# Mutations in a minibinder against a DUF1048 protein

The target is a DUF1048 domain-containing protein from Lactobacillales: MSNFKALIKKVVGDKKEYKEYKRRIAALPVEYRQVFQEIEKYAWHFSDHSGANMFNALTDLLDLFEEGAANGTPIKNITGEKVGDFAETIVNEVAGKWTDKQKEKLNHQFSKQ

The starting binder has 87 residues in four helices: SEGLTPEERELRFKKLLFAMSSPAARGLVQAYIDEYGFTGKKAKRARRLQEQAIVDLFLLFNDDASDAENERILTRLMLAAIAEVLQ

Modelled complex:
């Protein structure tokens, strides 16, 4: 169908966007790159099918890391002291309320179940 | 203990990135399934193989390929996935 060609072009466009994102990460100074990559791994490991929103969030974070690196901002001033808590915040804001609902259900359960 | 090598972890990450970030990829997969009339188990297998084909495009093909080359490669990979379901 004619729709195949448009979809194929769009997928290739998405690949280009992904490659540019990877290039920007590789261009970060090593200390900033290492922390960003660990946040990225955490975020994707615990995300499910909210990928477009997660990619946008990670792209926004990459903007902050690039700006921080350029200005000499200490990484802890970007993420806070606990990088894992920061990464969880990103997952929660993107993957959202579902994870928070499950945590609240668990907190309300004090039984053996 | 560790169920995945570093290479397996990276591949799994790329599959998650692909599956979650590309509405066009999902649409392309469904368009091929609809075109060939796959249902049930064949549709599930076709979806998995085509998703892997798109992940392979994202992971395996070098920065030097032109847009037209990437389009041809993607088409070939998607059709190879279809051919595998049809055998």
């Amino acid at each position: 169908m004619s729709n195949f060609k448009a979809l194929i072009k769009k997928v290739v466009g998405d690949k280009k966007e992904y490659k540019e994102y990877k290039r920007r990460i590789a261009a970060l100074p090593v200390e900033y790159r290492q922390v960003f990559q660990e946040i990225e791994k955490y975020a994707w490991h615990f995300s499910d099918h909210s990928g477009a929103n997660m990619f946008n969030a990670l792209t926004d974070l990459l903007d902050l890391f690039e700006e921080g690196a350029a200005n000499g901002t200490p990484i802890k001033n970007i993420t806070g002291e606990k990088v894992g808590d920061f990464a969880e915040t990103i997952v929660n804001e993107v993957a959202g309320k579902w994870t928070d609902k499950q945590k609240e259900k668990l907190n309300h359960q004090f039984s053996k179940q | 203990s560790e169920g995945l090598t570093p290479e397996e972890r990276e591949l799994r990450f790329k599959k998650l990135l692909f599956a979650m970030s590309s509405p066009a990829a999902r649409g392309l997969v469904q368009a091929y399934i609809d075109e060939y009339g796959f249902t049930g188990k064949k549709a599930k297998r076709a979806r998995r193989l085509q998703e892997q084909a798109i992940v392979d495009l994202f992971l395996l093909f070098n920065d030097d390929a032109s847009d037209a080359e990437n389009e041809r490669i993607l088409t070939r990979l998607m059709l190879a996935a279809i051919a595998e379901v049809l055998q």

The site centres on a helical stretch of the target where hydrophobic F4, L7, I8, V11 and V12 lie among lysines, followed by D14, K15 and Y18. Binder helices 2, 3 and 4 cover this stretch, while helix 1 reaches target W44 and G51.

All structures and binding outcomes here are computed predictions, not measurements. Each candidate is made from, and compared with, the baseline, meaning the best design so far.

## A24K and L28M

The predicted effect of A24K with L28M, both in helix 2, is strongly negative. In the baseline, A24 rests against target K10, and L28 against target F4, L7 and I8. A lysine beside K10 could be repelled, but the candidate cannot be placed reliably, so the cause is uncertain.

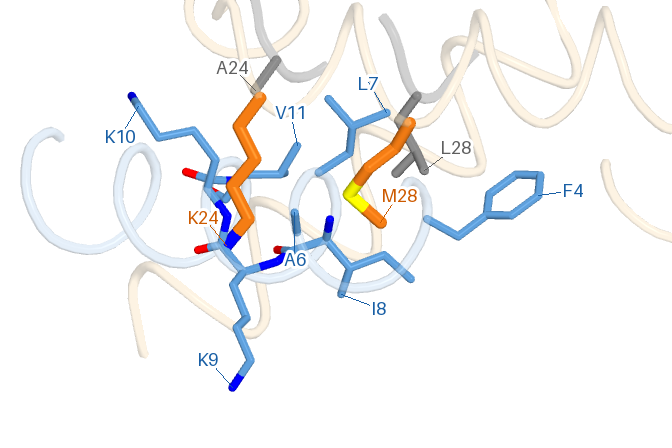
A24K and L28M overlaid on the earlier pose near target F4, L7, I8 and K10, with old side chains gray, new ones orange and target residues blue. Dashes in these pictures mark polar contacts in a single prediction; the text counts only contacts that most of the models share.

## F58I and F61D

F58I in helix 3 and F61D in the following loop have a positive predicted effect. Isoleucine keeps the contacts with target K15 and Y18 but gives up D14. Binder F61 only grazes target K15, and its replacement has no steady partner, though an acid may suit these lysine-rich surroundings. Binder N62 also gains a hydrogen bond to target K15. Both mutations enter the baseline.

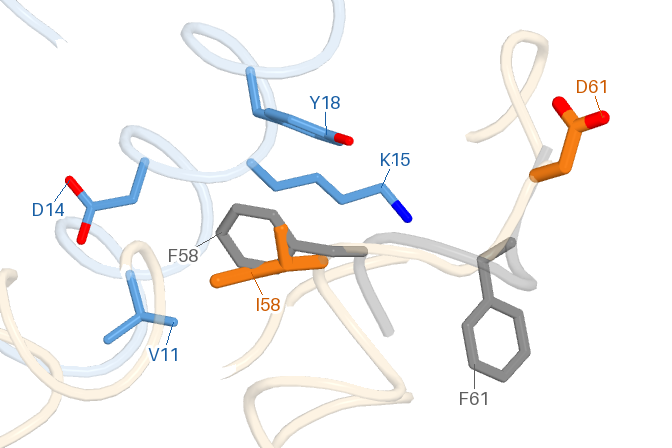
F58I and F61D with target V11, D14, K15 and Y18.

## L60I and L74F

Combining L60I in that loop with L74F in helix 4 gives a negative predicted effect. Position 60 retains its backbone hydrogen bond to target K15, and position 74 still meets target I8 and V11. Binder L59 leaves target Y18, but the contacts offer no clear explanation.

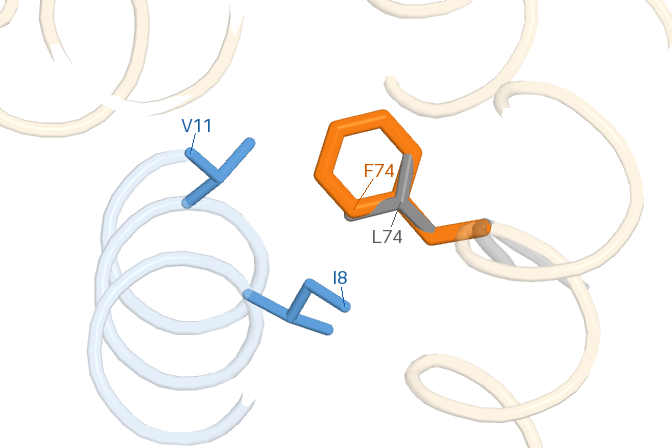
L74F beside target I8 and V11.

## L57M and N62W

For L57M in helix 3 and N62W in the loop, the predicted effect is negative. Methionine preserves the hold on target K15 and reaches V11. Tryptophan, however, trades the hydrogen bond to K15 for a glancing contact with target K19, and binder I58 and L59 both leave target Y18. These losses may outweigh the added hydrophobic contact.

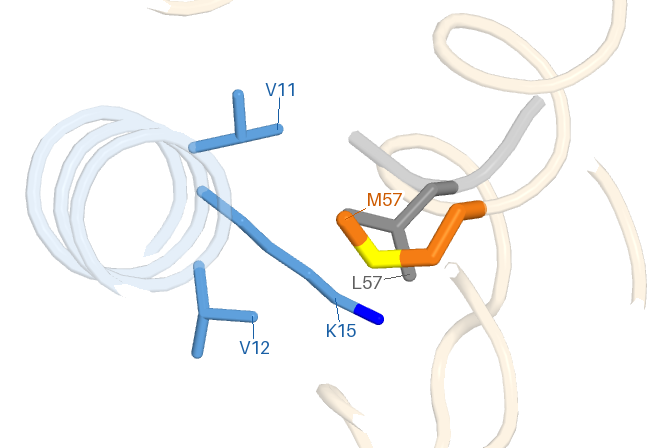
L57M with target V11, V12 and K15.

## K15T and L17K

In helix 1, K15T and L17K together have a positive predicted effect. Binder K15 has no stable partner, whereas threonine lies against target Y18 and hydrogen-bonds to it. Binder L17 only brushes target G51 in this baseline; lysine, long and polar at its tip, lies along target W44 and bonds to the backbone of S47. Either gain could contribute, and both mutations are carried forward.

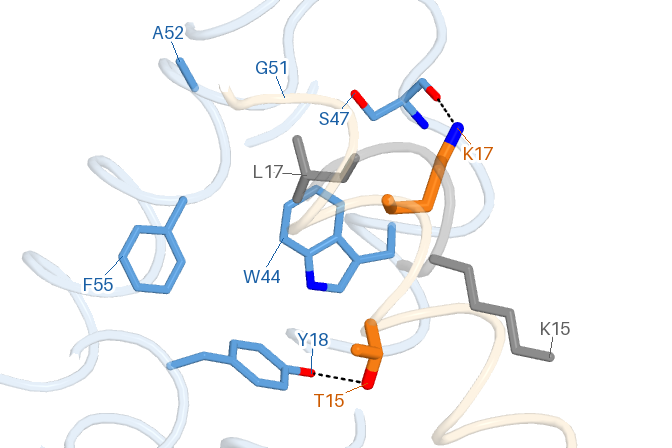
K15T and L17K with target Y18, W44, S47 and G51.

## F18I and L28Y

F18I in helix 1, paired with L28Y, is strongly negative in its predicted effect. Isoleucine keeps target Y18 and F55 but exchanges D14 for W44. Tyrosine meets target L7 and I8 as leucine does, while binder N70 loses its hydrogen bond to target K15. The altered shapes may disturb how the helices sit.

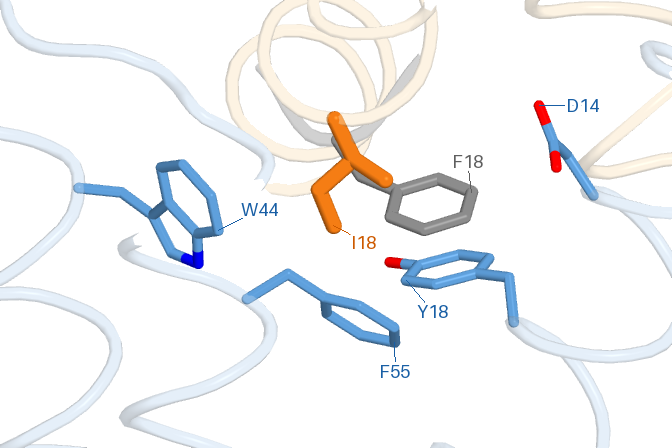
F18I among target D14, Y18, W44 and F55.

## F18Y and D67N

The predicted effect is about neutral for F18Y with D67N in helix 4, so the baseline stays. Tyrosine keeps the ring's contacts and adds hydrogen bonds to target E17 and the D14 backbone. Asparagine, being uncharged, forfeits the salt bridge to target K16. Gain and loss may cancel.

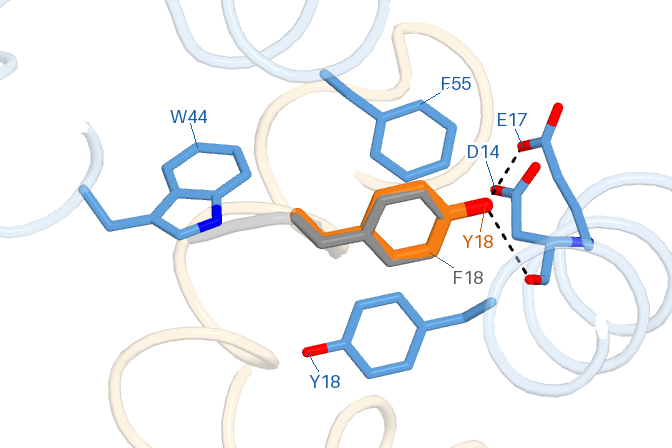
F18Y with target D14, E17, Y18 and F55.

## T15W and L28M

A large negative effect is predicted for T15W with L28M. Tryptophan reaches target F55 but loses threonine's hydrogen bond to target Y18, and binder F18 parts from that same tyrosine, which suggests crowding. Methionine adds target V11, though its own contribution cannot be separated.

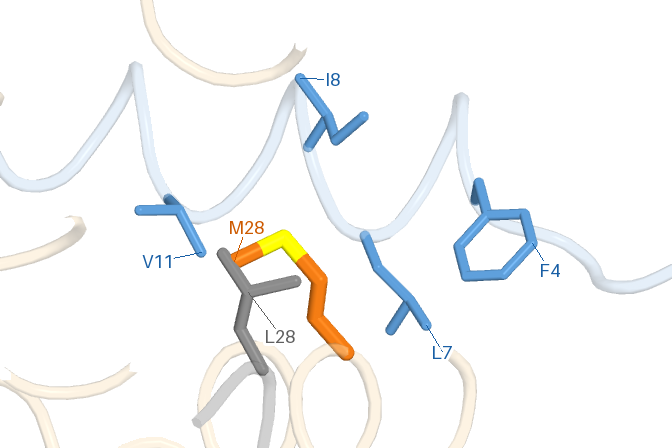
L28M against target F4, L7, I8 and V11.

## F18L and L57M

F18L plus L57M has a negative predicted effect. Like isoleucine before it, leucine at 18 exchanges target D14 for W44, hinting that an aromatic ring fits better. Methionine adds target V11 and V12, but neighbouring binder I58 loses target K15.

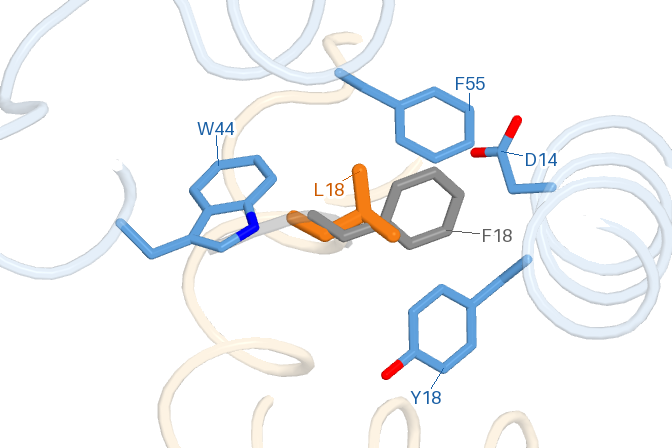
F18L with target D14, Y18, W44 and F55.

## L28E and Y36R

With L28E and Y36R in helix 2, the predicted effect is strongly negative. Glutamate leaves target I8 for N3 while keeping L7, and the binder shifts, losing its contacts with target H45. Position 36 has no lasting contact before or after, so a charge in the hydrophobic patch is the likelier cause.

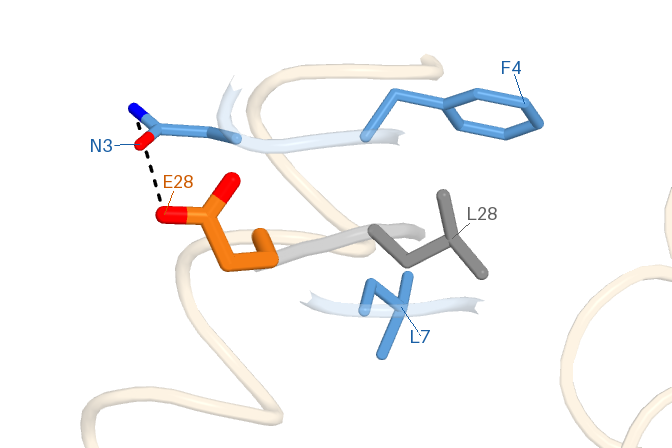
L28E near target N3, F4 and L7, with the old binder overlaid on the new pose.

## S21F and A25Y

S21F in helix 1 and A25Y in helix 2 produce a large negative predicted effect. Serine sits against target G51 and A52; phenylalanine loses A52 and spreads over the target's S47–H49 loop. Tyrosine engages target V11 and D14, where alanine only skims V11. The added contact may come at the cost of a close fit.

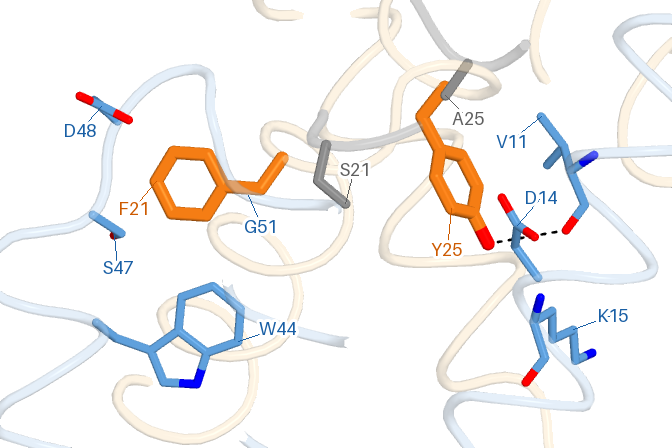
S21F and A25Y with target V11, D14, S47, D48 and G51.

## K17W and N62Q

The effect predicted for K17W with N62Q is strongly negative. Tryptophan touches target D48, abandoning lysine's contact with W44 and its bond to S47. Glutamine, one methylene longer than asparagine, loses the bond to target K15. Both positions plausibly depend on a precisely placed polar group.

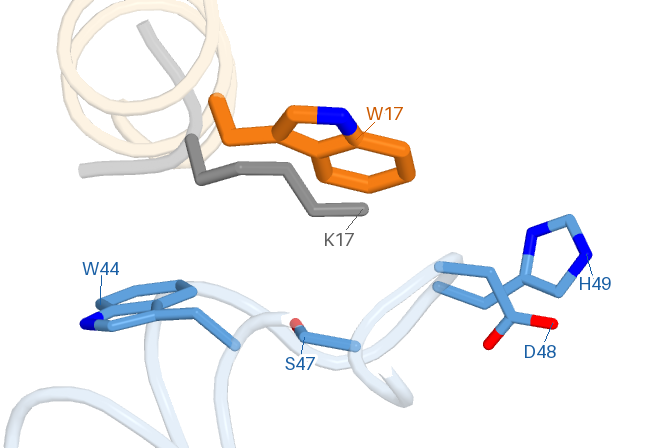
K17W near target W44, S47, D48 and H49.

## S21L and A24D

Introducing S21L and A24D has a negative predicted effect. Leucine adds target W44 to serine's contacts, and aspartate stays against target K10 without forming a salt bridge. No contact is lost, so the cause is unclear; bulk at 21 or a partly buried charge at 24 could be responsible.

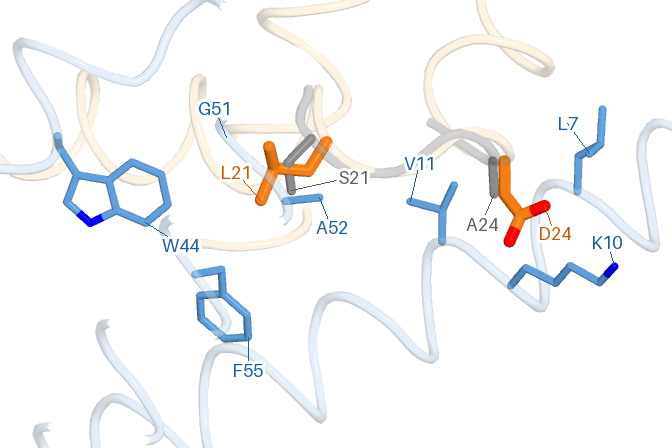
S21L and A24D with target K10, W44, G51 and A52.

## L11Y and S21F

L11Y with S21F, both in helix 1, is predicted to have a negative effect. Position 11 remains at the interface's edge near target K22, while phenylalanine hardly engages target G51 and A52. This again suggests that a small residue fits best at 21.

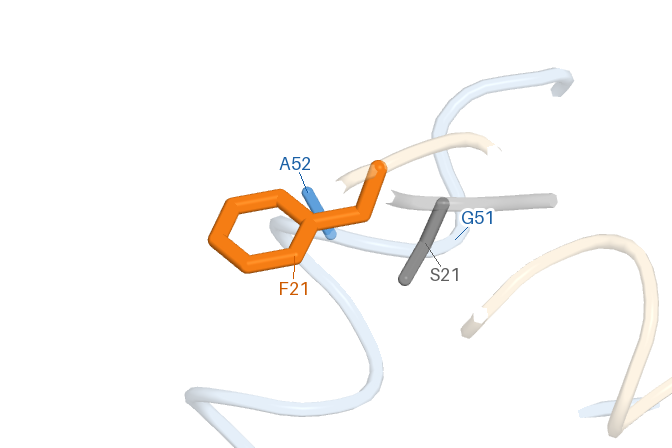
S21F beside target G51 and A52.

## K14Q and A31I

For K14Q in helix 1 with A31I in helix 2, the predicted effect is strongly positive. Glutamine gives up a salt bridge to target E40 but stays against E40 and W44 and hydrogen-bonds to target K22, which lysine may have repelled. Isoleucine offers target F4 more hydrophobic surface than alanine. Elsewhere, binder F18 gains target W44, and target K19 swaps a salt bridge with binder D63 for a backbone hydrogen bond with L59. Neither mutation is tested alone, and both join the baseline.

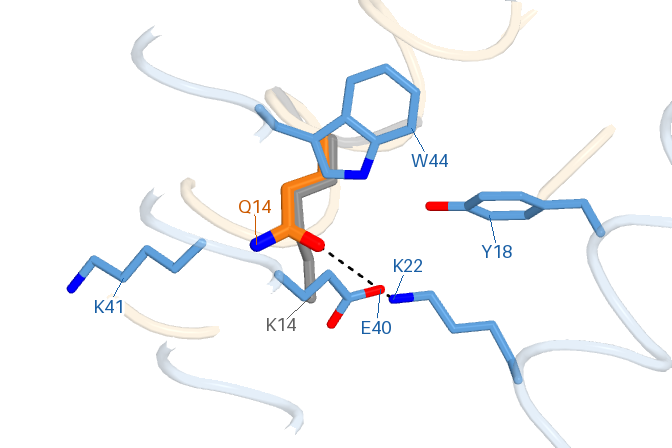
K14Q with target Y18, K22, E40 and W44.

## L11E and L57Y

L11E and L57Y have an essentially neutral predicted effect and are not kept. Glutamate loses only leucine's marginal contacts with target Y18 and K22. Tyrosine preserves the backbone bond to target K15 and adds V12, perhaps offsetting lost polar contacts at binder T15, D61 and N70.

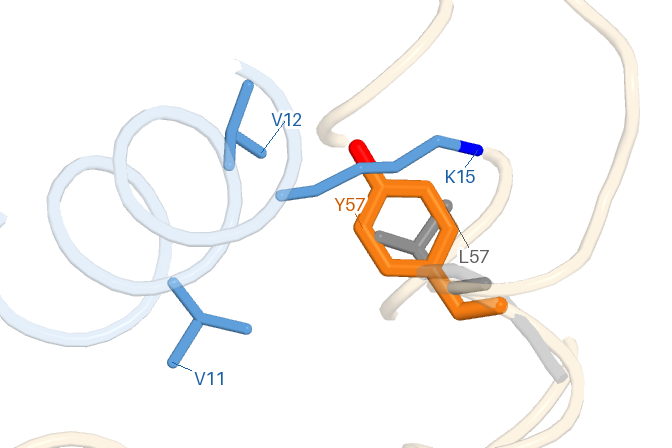
L57Y with target V11, V12 and K15.

## What the target wants from a binder

The best design carries K14Q, K15T, L17K, A31I, F58I and F61D, and its predicted binding is far better than the start's: SEGLTPEERELRFQTLKFAMSSPAARGLVQIYIDEYGFTGKKAKRARRLQEQAIVDLILLDNDDASDAENERILTRLMLAAIAEVLQ

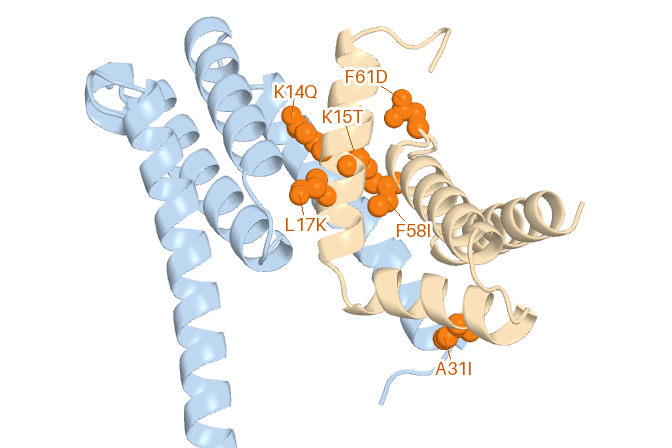
The final complex, with the target pale blue, the binder pale orange and mutated side chains as orange spheres.

Because mutations come in pairs, preferences at single positions are inferences. Along binder helix 1, the predictions favor side chains that combine close contact with a hydrogen bond: Q14 to target K22, T15 to target Y18, and K17 across target W44 to S47. They also favor an aromatic ring at 18 and a small residue at 21.

The target's hydrophobic strip from F4 to V12 appears best served by aliphatic binder residues L28, I31 and L74, with I58 further along against target K15 and Y18. The target's lysines take polar partners: K15 bonds to binder N62, N70 and the backbone at 57 and 60, while K9, K16 and K19 pair with binder E71, D67 and D61, respectively.

The predictions disfavor charge at binder positions 24 and 28, bulk at 21 and 25, and tryptophan in place of the hydrogen-bonding residues at 15, 17 and 62.